Engineer: The target is large ribosomal subunit protein uL23 from Candidatus Moranbacteria: MASENNLIAYKTIVEPWITEAATEMAALNKYVFKVFNEADKNQIKRAVEELYKVKAISVRTINVPGKKRARGKIVGRKAGYKKAIVTLKEGDSIDIFGNK

The starting antibody Fv is: VH: EVQLQESGPSLVKPSQTLSLTCSVTGDSVSDGRWSWIRKFPGNKLEYMGYIAFDGSTLYHPSLKSRISITRDTSKNQYYLQLNSVTTEDTATYYCASGNLSVWGAGTTVTVSS VL: DIVLTQSPATLSVTPGDSVSLSCRASQSIYRYLHWYQQKSHESPRLLIKYVKFLNSGIPSRFSGSGSGTDFTLSINSVETEDFGMYFCQQHFSSTYTFGGGTKLEIK

Predicted starting complex, target first:
């Protein structure tokens, strides 16, 4: 059962970003996540630390605008999203498809 | 520099509990994750589990009923306890940082009558 | 569990030879694969992170390639200090697994 902090993490982070480009960031101890648009840097930092049991030292956010699309979405367009890049303390790492 | 050093007995009798200590310098066991790994005769490596900054643990499913990883933050140490050992638990045991970038020197434990 | 299969089990070479070691994963692990070296009487040493990024202090004769399920560690012009065991390790799942190892030995 998730704790209150885990429930807040689920309301902050949508999913980890698992492209091959993201692994180049991981080599620099930086991990990319899709996050909810309303999430701020401090919320993201805490969410990552609680969800993955790691120490984060910084967070950067990037707003990615939406675009129209033909890829089978119900409304015929792809919504925008917010991306976060989280830098971890040396010695820590995130397991993309780990437990929980 | 982060350095890790294992310590504990080199011989344990079957059915007893194997207990090892990892002493950490250059970093705090209160930050991040800290791991135990073992290498069997024949060069097979097995990840055993970790303890995290908040005391939470993750264990390899095959060991879950027998393993305990704990820590003492005042001594900057963390510990491995493996209950009910058999000769199949004979291995070299390593402690390591959570991302396995820094390893201790290893300690060989033999389980024998 | 994600199974990593290394081949060959043993490579016998002469110093100066160039070699490639294979690691195959039972499912895609993207590029979440690391390589370790372990010489006799030493602990494992991290060589390469995320398929291709050399760890600090590792000579440039080591390189890695691959993604998905098939990965290769290459050593250009093997030196006598390179003999020992090489292990791949996946960092994709929290249940970390290692390959069975490849022993690099002098012919």
């Amino acid at each position: 059962m998730a704790s209150e902090n885990n429930l807040i993490a689920y309301k902050t982070i949508v999913e980890p970003w698992i492209t091959e480009a993201a692994t180049e960031m991981a080599a620099l101890n930086k991990y990319v996540f899709k996050v909810f648009n309303e999430a701020d840097k401090n919320q993201i930092k805490r969410a990552v630390e609680e969800l993955y049991k790691v120490k984060a030292i910084s967070v950067r956010t990037i707003n990615v605008p939406g675009k129209k699309r033909a890829r089978g979405k119900i409304v015929g367009r792809k919504a925008g999203y917010k991306k976060a890049i989280v830098t971890l303390k040396e010695g820590d790492s995130i397991d993309i498809f780990g437990n929980k | 520099e982060v350095q890790l050093q294992e310590s504990g007995p080199s011989l344990v009798k079957p059915s007893q509990t194997l207990s090892l200590t990892c002493s950490v310098t250059g970093d705090s066991v209160s930050d991040g994750r800290w791991s135990w790994i073992r290498k069997f005769p024949g060069n097979k490596l097995e990840y055993m589990g970790y303890i995290a900054f908040d005391g939470s643990t993750l264990y390899h499913p095959s060991l879950k009923s027998r393993i305990s990883i704990t820590r003492d933050t005042s001594k900057n140490q963390y510990y491995l306890q493996l209950n009910s050992v058999t000769t199949e638990d004979t291995a070299t045991y390593y402690c390591a940082s959570g991302n396995l970038s820094v390893w201790g020197a290893g300690t060989t434990v033999t389980v024998s009558s | 569990d994600i199974v990593l299969t290394q081949s060959p089990a043993t490579l016998s070479v002469t110093p100066g030879d160039s070699v490639s070691l294979s690691c195959r994963a039972s499912q895609s692990i993207y590029r979440y694969l690391h390589w370790y070296q372990q010489k006799s009487h030493e602990s494992p040493r991290l060589l390469i992170k995320y398929v291709k990024f050399l760890n600090s202090g590792i000579p440039s004769r080591f390189s890695g390639s691959g993604s998905g399920t098939d990965f290769t560690l290459s050593i250009n012009s093997v030196e006598t200090e390179d003999f020992g065991m090489y292990f791949c390790q996946q960092h994709f799942s929290s249940t970390y697994t290692f390959g069975g190892g490849t022993k690099l030995e002098i012919k």

How does it sit?

Analyst: Every structure and outcome here is predicted rather than measured. H: and L: mark the antibody's heavy and light chains, unprefixed residues are the target's, and numbering is sequential along each chain.

The heavy chain spans two target loops, with H:R33 hydrogen-bonding to the Y52 backbone and salt-bridging D95. The light chain covers the helical stretch from E20 to A27, and its CDR-L3 runs along S93 to N99.

Engineer: H:S97 in CDR-H3 only grazes G91, as L:S93 does D95 and F97. Is binding impaired by H:S97W/L:S93A?

Analyst: Not at all; predicted binding is enhanced, making this the baseline. The tryptophan lies against E90 and G91 while the alanine stays peripheral, so extra buried surface may explain the pair's gain.

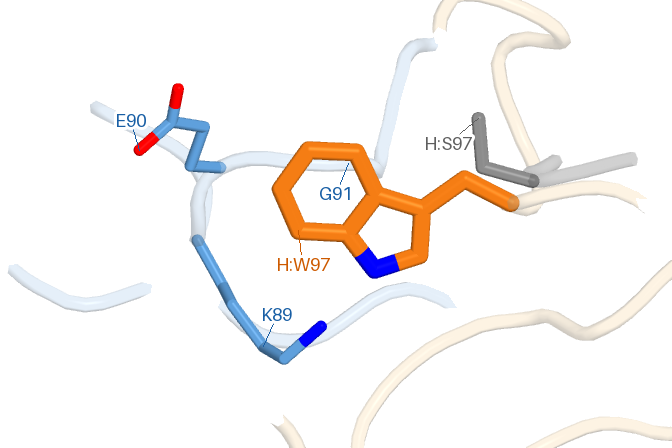
H:S97W near K89, E90 and G91, with the old side chain gray, the new one orange and target residues blue. Dashes in these pictures mark polar contacts in a single prediction; only those that persist from model to model count as bonds in the text.

Engineer: L:R31 in CDR-L1 salt-bridges E20 and touches T23; L:A93 skims D95 and F97. Is L:R31A/L:A93S tighter or looser than the baseline?

Analyst: Looser, as modelled. Alanine keeps T23 but cannot pair with E20, the likely cost.

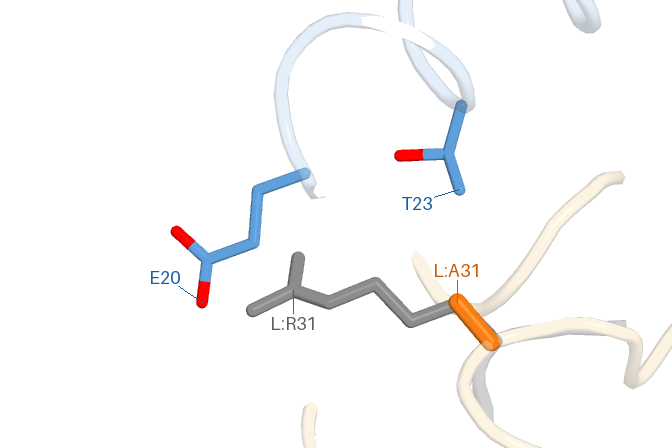
L:R31A beside E20 and T23.

Engineer: H:R33 bonds to the Y52 and K53 backbones, D92 and D95. H:N99 rests on G91 and D92, with a backbone bond to G91. What's the verdict on H:R33Y/H:N99L?

Analyst: Unfavourable, with much weaker predicted binding. The pose changes, putting tyrosine against E49 and K53, and leucine loosely near L51. Losing both grips on the G91–D95 loop probably drives the shift.

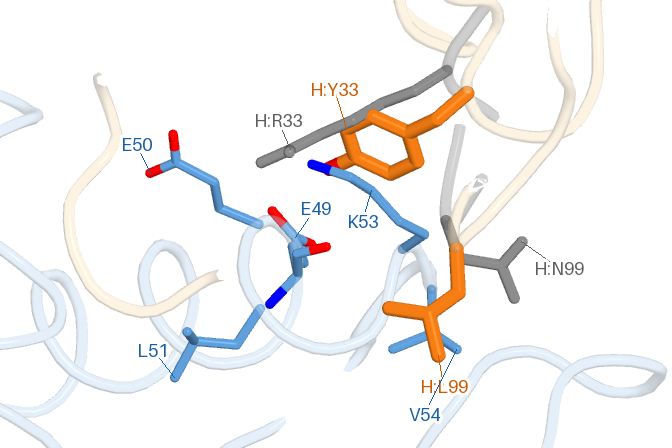
H:R33Y/H:N99L near E49, L51 and K53, with the old binder overlaid on the new pose.

Engineer: H:F53 in CDR-H2 covers E49 and K53 through K55, while L:R31 pairs with E20. Good or bad for binding: H:F53D/L:R31E?

Analyst: Very bad in the prediction, with no reliable pose. Plausibly, aromatic packing is lost and the new carboxylates repel E49 and E20.

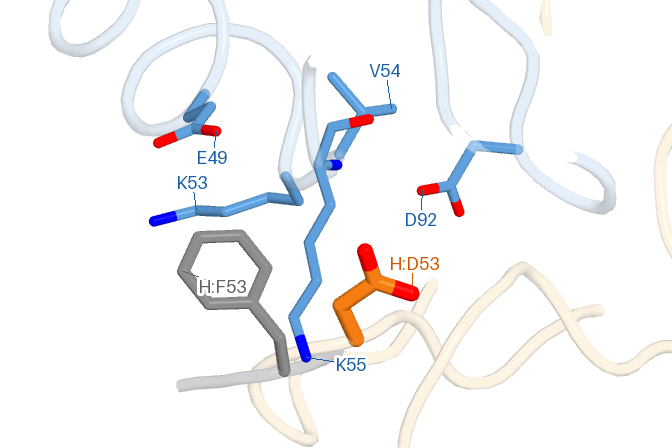
H:F53D with E49, K53, V54 and K55.

Engineer: H:G32 brushes K55, K89 and D92, and H:Y50 brushes K53. H:R33 links the loops, and H:N99 holds G91. Verdict on H:G32L/H:R33L/H:Y50F/H:N99Y?

Analyst: Highly detrimental, as computed. No trustworthy pose emerges. Leucine cannot make arginine's side-chain bonds, but any of these substitutions could contribute.

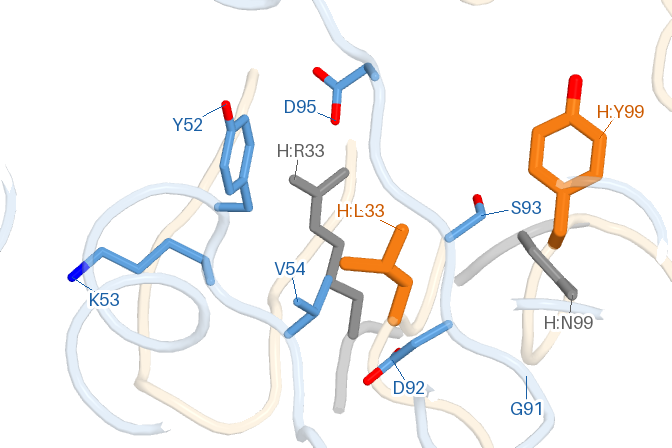
H:R33L/H:N99Y overlaid on the earlier pose, near Y52, G91 and D95.

Engineer: Take just the bridging H:R33 and H:Y50, at the edge of K53. Is binding impaired by H:R33L/H:Y50W?

Analyst: Yes, predicted binding is severely impaired, and the placement is uncertain. Arginine loss is again a suspect, though tryptophan's bulk could also interfere.

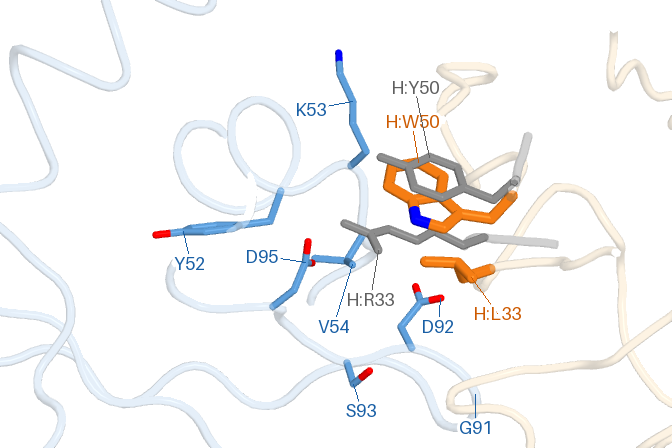
H:R33L/H:Y50W overlaid on the earlier pose, near Y52, K53 and D95.

Engineer: L:F53 in CDR-L2 sits on E24 and A27, and H:R33 pairs with D95. Is H:R33H/L:F53W a tighter or a looser binder?

Analyst: Far looser by prediction, without a dependable pose. Histidine is shorter and mostly neutral, so it probably cannot span the loops; the tryptophan's effect is inseparable.

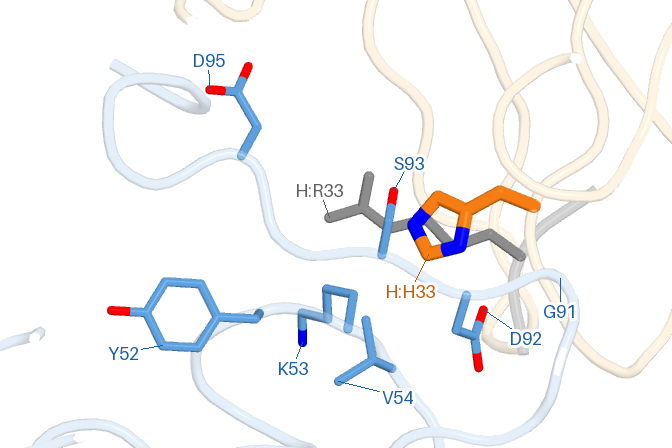
H:R33H with Y52, K53, D92 and D95.

Engineer: What's the verdict on H:R33Q/H:W97S/L:F53V/L:A93D? It replaces the bridging arginine, the rings on E90 and A27, and the alanine skimming D95.

Analyst: Unfavourable, with far weaker binding expected and no convincing pose. Glutamine lacks the charge, smaller side chains likely sacrifice packing, and aspartate may repel D95.

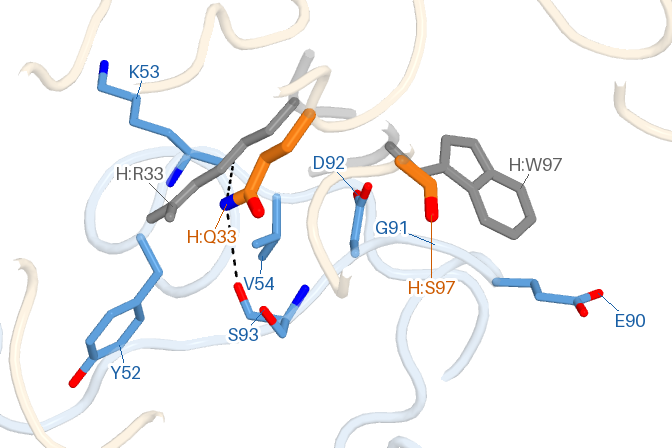
H:R33Q/H:W97S near Y52, K53, E90 and G91.

Engineer: H:G98 shares a backbone bond with G91. L:Y50 covers A26 and A27 and hydrogen-bonds to Y31. Good or bad: H:G98N/L:Y50L?

Analyst: Very bad for modelled binding, leaving the pose unresolved. Leucine has no hydroxyl for Y31, and replacing glycine may strain CDR-H3.

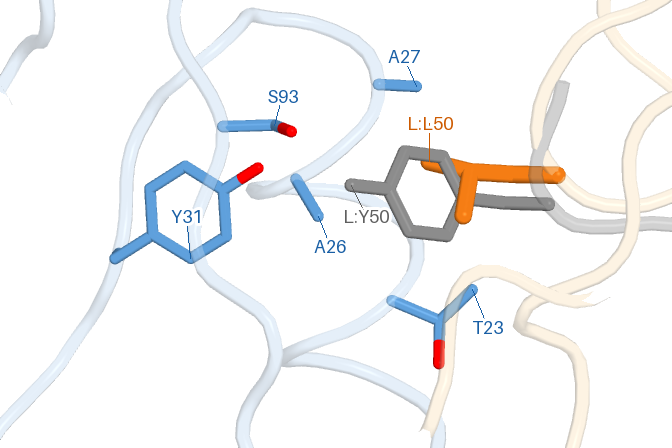
L:Y50L beside A26, A27 and Y31.

Engineer: H:G32 hardly reaches K55, K89 and D92, while H:F53 lies across E49 and K53 through K55. Verdict on H:G32V/H:F53Y?

Analyst: Beneficial in the prediction, so this mutant becomes the baseline. Valine nestles against K89, G91 and D92. Tyrosine retains the ring's contacts and hydrogen-bonds to the E49 backbone, and H:D31 gains a salt bridge to K89. Either substitution could help by extending the existing fit.

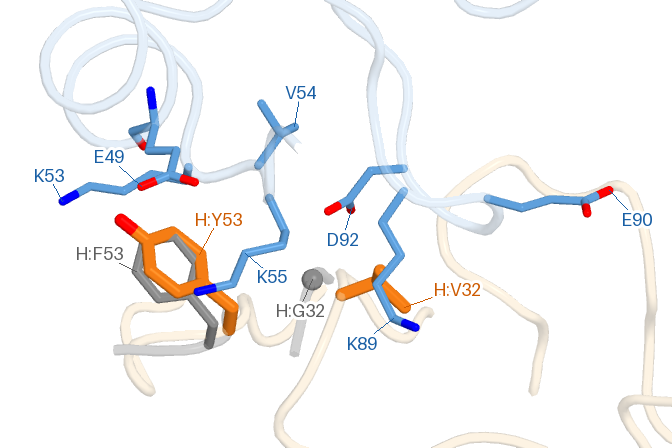
H:G32V/H:F53Y among E49, K53, K55, K89 and D92.

Engineer: H:Y50 grazes Y52 and K53, L:Y30 touches I18, L:R31 pairs with E20, and L:H91 hydrogen-bonds to S93. Is binding impaired by H:Y50E/L:Y30K/L:R31K/L:H91Y?

Analyst: Yes, impaired, as modelled. H:E50 pairs with K100, L:K30 meets F97, and L:Y91 keeps the S93 bond. However, L:K31 misses E20 despite its charge, and H:R33 switches its salt bridge from D95 to D92. Those losses may outweigh the gains.

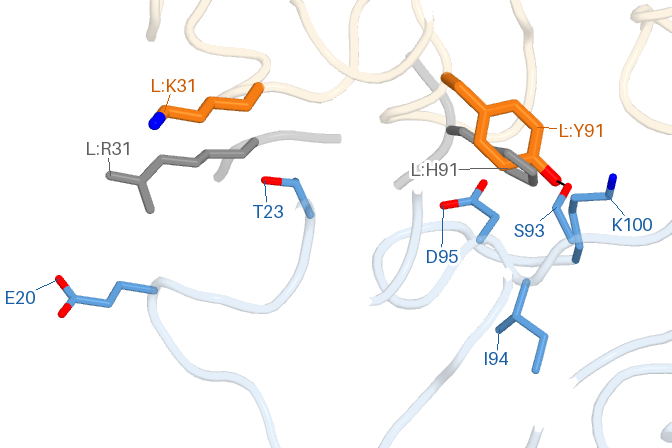
L:H91Y/L:R31K with E20, T23, S93 and D95.

Engineer: H:D27 salt-bridges K89, and L:S94 touches G98. Is H:D27N/L:S94L tighter or looser?

Analyst: Neither; predicted affinity roughly matches the baseline, which stays. Asparagine gives up the salt bridge, while leucine adds D95 packing and a backbone bond to F97. The effects may cancel, or both may be small.

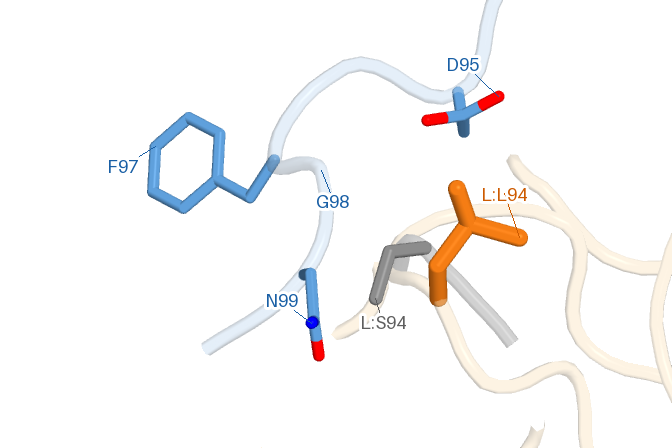
L:S94L alongside D95, F97 and G98.

Engineer: H:D54 pairs with K53 but sits near the like-charged E50, and H:N99 bonds to the G91 backbone. What's the verdict on H:D54L/H:N99T?

Analyst: Unfavourable, with weaker computed binding. Leucine touches K53 without a charge pair, threonine loses the G91 bond, and H:R33 trades the Y52 and K53 backbones for S93. Any relief from repulsion seems insufficient.

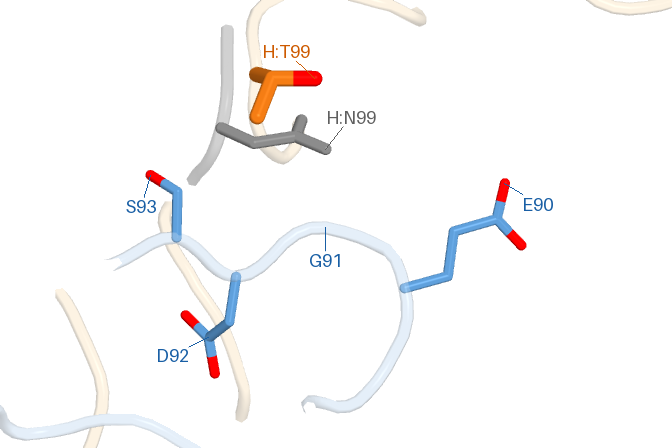
H:N99T near G91, D92 and S93.

Engineer: H:Y53 bonds to the E49 backbone, and L:Y30 leans on I18. Good or bad for binding: H:Y53V/L:Y30F?

Analyst: Bad, by prediction. Valine gains a backbone bond to K53 but loses E49, and phenylalanine finds no lasting contact. H:R33 also loses its K53 bond and V54 packing, so the cost may extend to neighbouring residues.

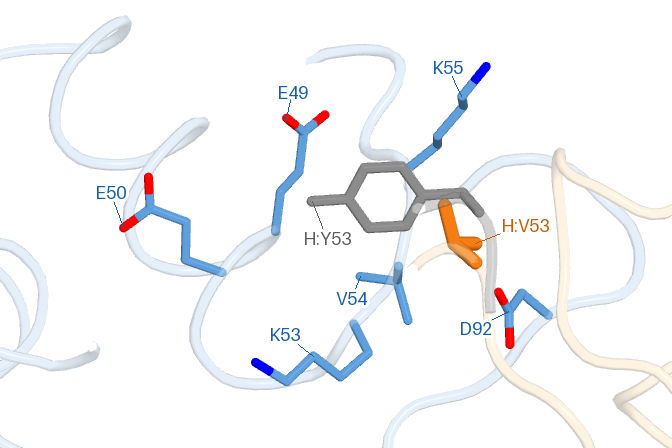
H:Y53V with E49, K53, V54 and K55.

Engineer: H:D31 salt-bridges K89. In CDR-L3, L:H91 bonds to S93, L:S94 touches G98, and L:Y96 now only skims S93. Verdict on H:D31E/L:H91N/L:S94G/L:Y96R?

Analyst: Beneficial, as predicted, and it becomes the baseline. L:R96 salt-bridges D95 and hydrogen-bonds to S93, while L:G94 makes a backbone bond to F97. These plausibly outweigh H:E31 merely touching K89 and L:N91 losing the S93 bond, though no substitution is tested alone.

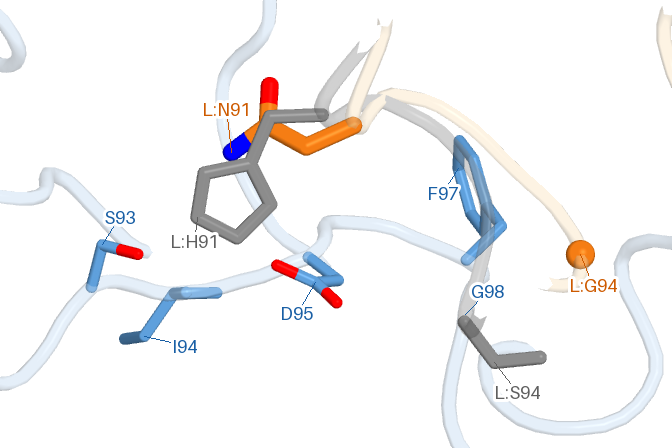
L:H91N/L:S94G along S93, D95, F97 and G98.

Engineer: H:W97 covers E90 and G91, and L:R96 holds S93 and D95. Is binding impaired by H:W97S/L:R96W?

Analyst: Yes, greatly impaired in the prediction. Serine scarcely reaches G91, and L:W96 hydrogen-bonds to D95 without balancing its charge. Lost packing and lost charge pairing may both matter.

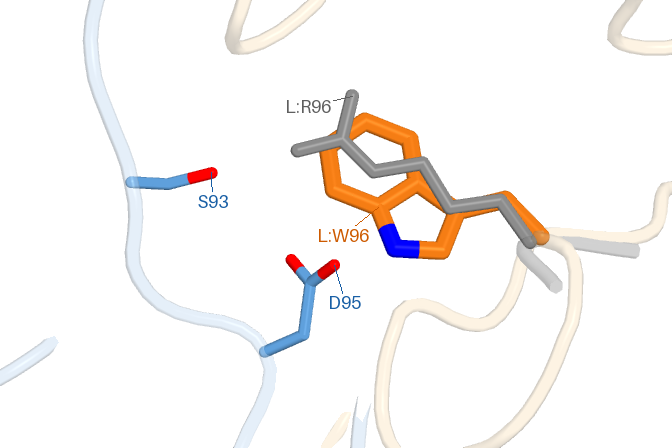
L:R96W beside S93 and D95.

Engineer: L:Y50 rests on A26 and A27 and bonds to Y31; L:N91 lightly brushes S93 through I96. Is L:Y50R/L:N91F tighter or looser?

Analyst: Much looser, as computed. Arginine keeps both alanine contacts and bonds to the T23 backbone but loses Y31, while phenylalanine makes little contact. This patch may prefer tyrosine, though the contacts don't fully explain so large a drop.

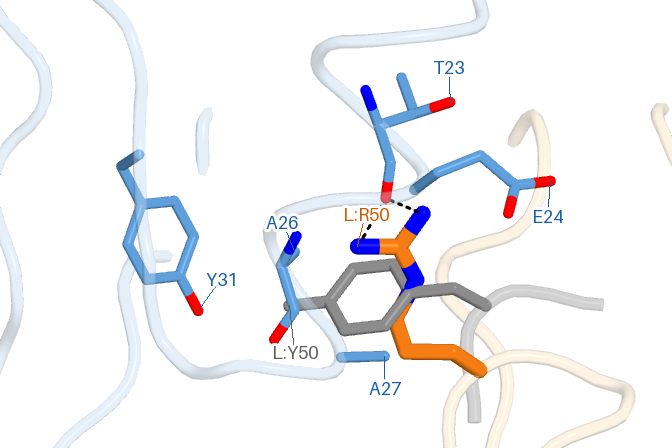
L:Y50R with T23, A26, A27 and Y31.

Engineer: Which design comes out best overall?

Analyst: The one carrying H:D31E/H:G32V/H:F53Y/H:S97W and L:H91N/L:S93A/L:S94G/L:Y96R, predicted to bind far better than the start: VH: EVQLQESGPSLVKPSQTLSLTCSVTGDSVSEVRWSWIRKFPGNKLEYMGYIAYDGSTLYHPSLKSRISITRDTSKNQYYLQLNSVTTEDTATYYCAWGNLSVWGAGTTVTVSS VL: DIVLTQSPATLSVTPGDSVSLSCRASQSIYRYLHWYQQKSHESPRLLIKYVKFLNSGIPSRFSGSGSGTDFTLSINSVETEDFGMYFCQQNFAGTRTFGGGTKLEIK

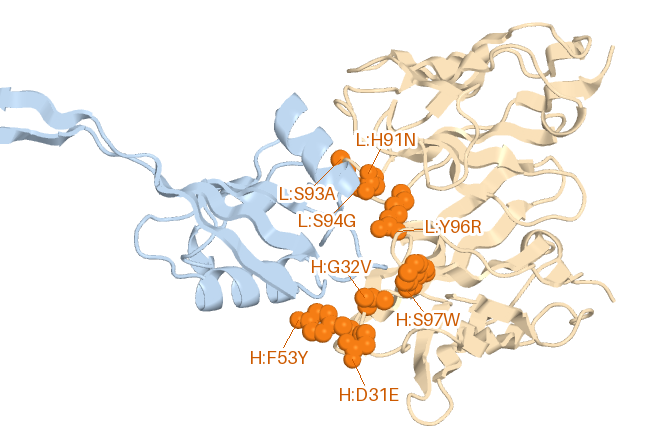
The final complex, with the target pale blue, the binder pale orange and side chains that differ from the start as orange spheres.

Engineer: What does this target want from a binder?

Analyst: The predictions favor arginines facing its acidic residues: H:R33 linking D95 to the Y52–K53 backbone, L:R96 at D95, and L:R31 at E20. They favor tyrosines that both pack and hydrogen-bond, H:Y53 at E49 and L:Y50 at Y31, plus nonpolar bulk from H:V32 and H:W97 against K89 through D92. Backbone bonds complete the fit, from H:G98 and H:N99 to G91, and from L:F92 and L:G94 to F97.

Because substitutions come in groups, each preference is an inference. The clearest thing to avoid is replacing H:R33, since every mutant lacking it is predicted to bind far worse. The predictions also discourage placing acids opposite acids, or stripping the rings from H:Y53, H:W97 and L:Y50.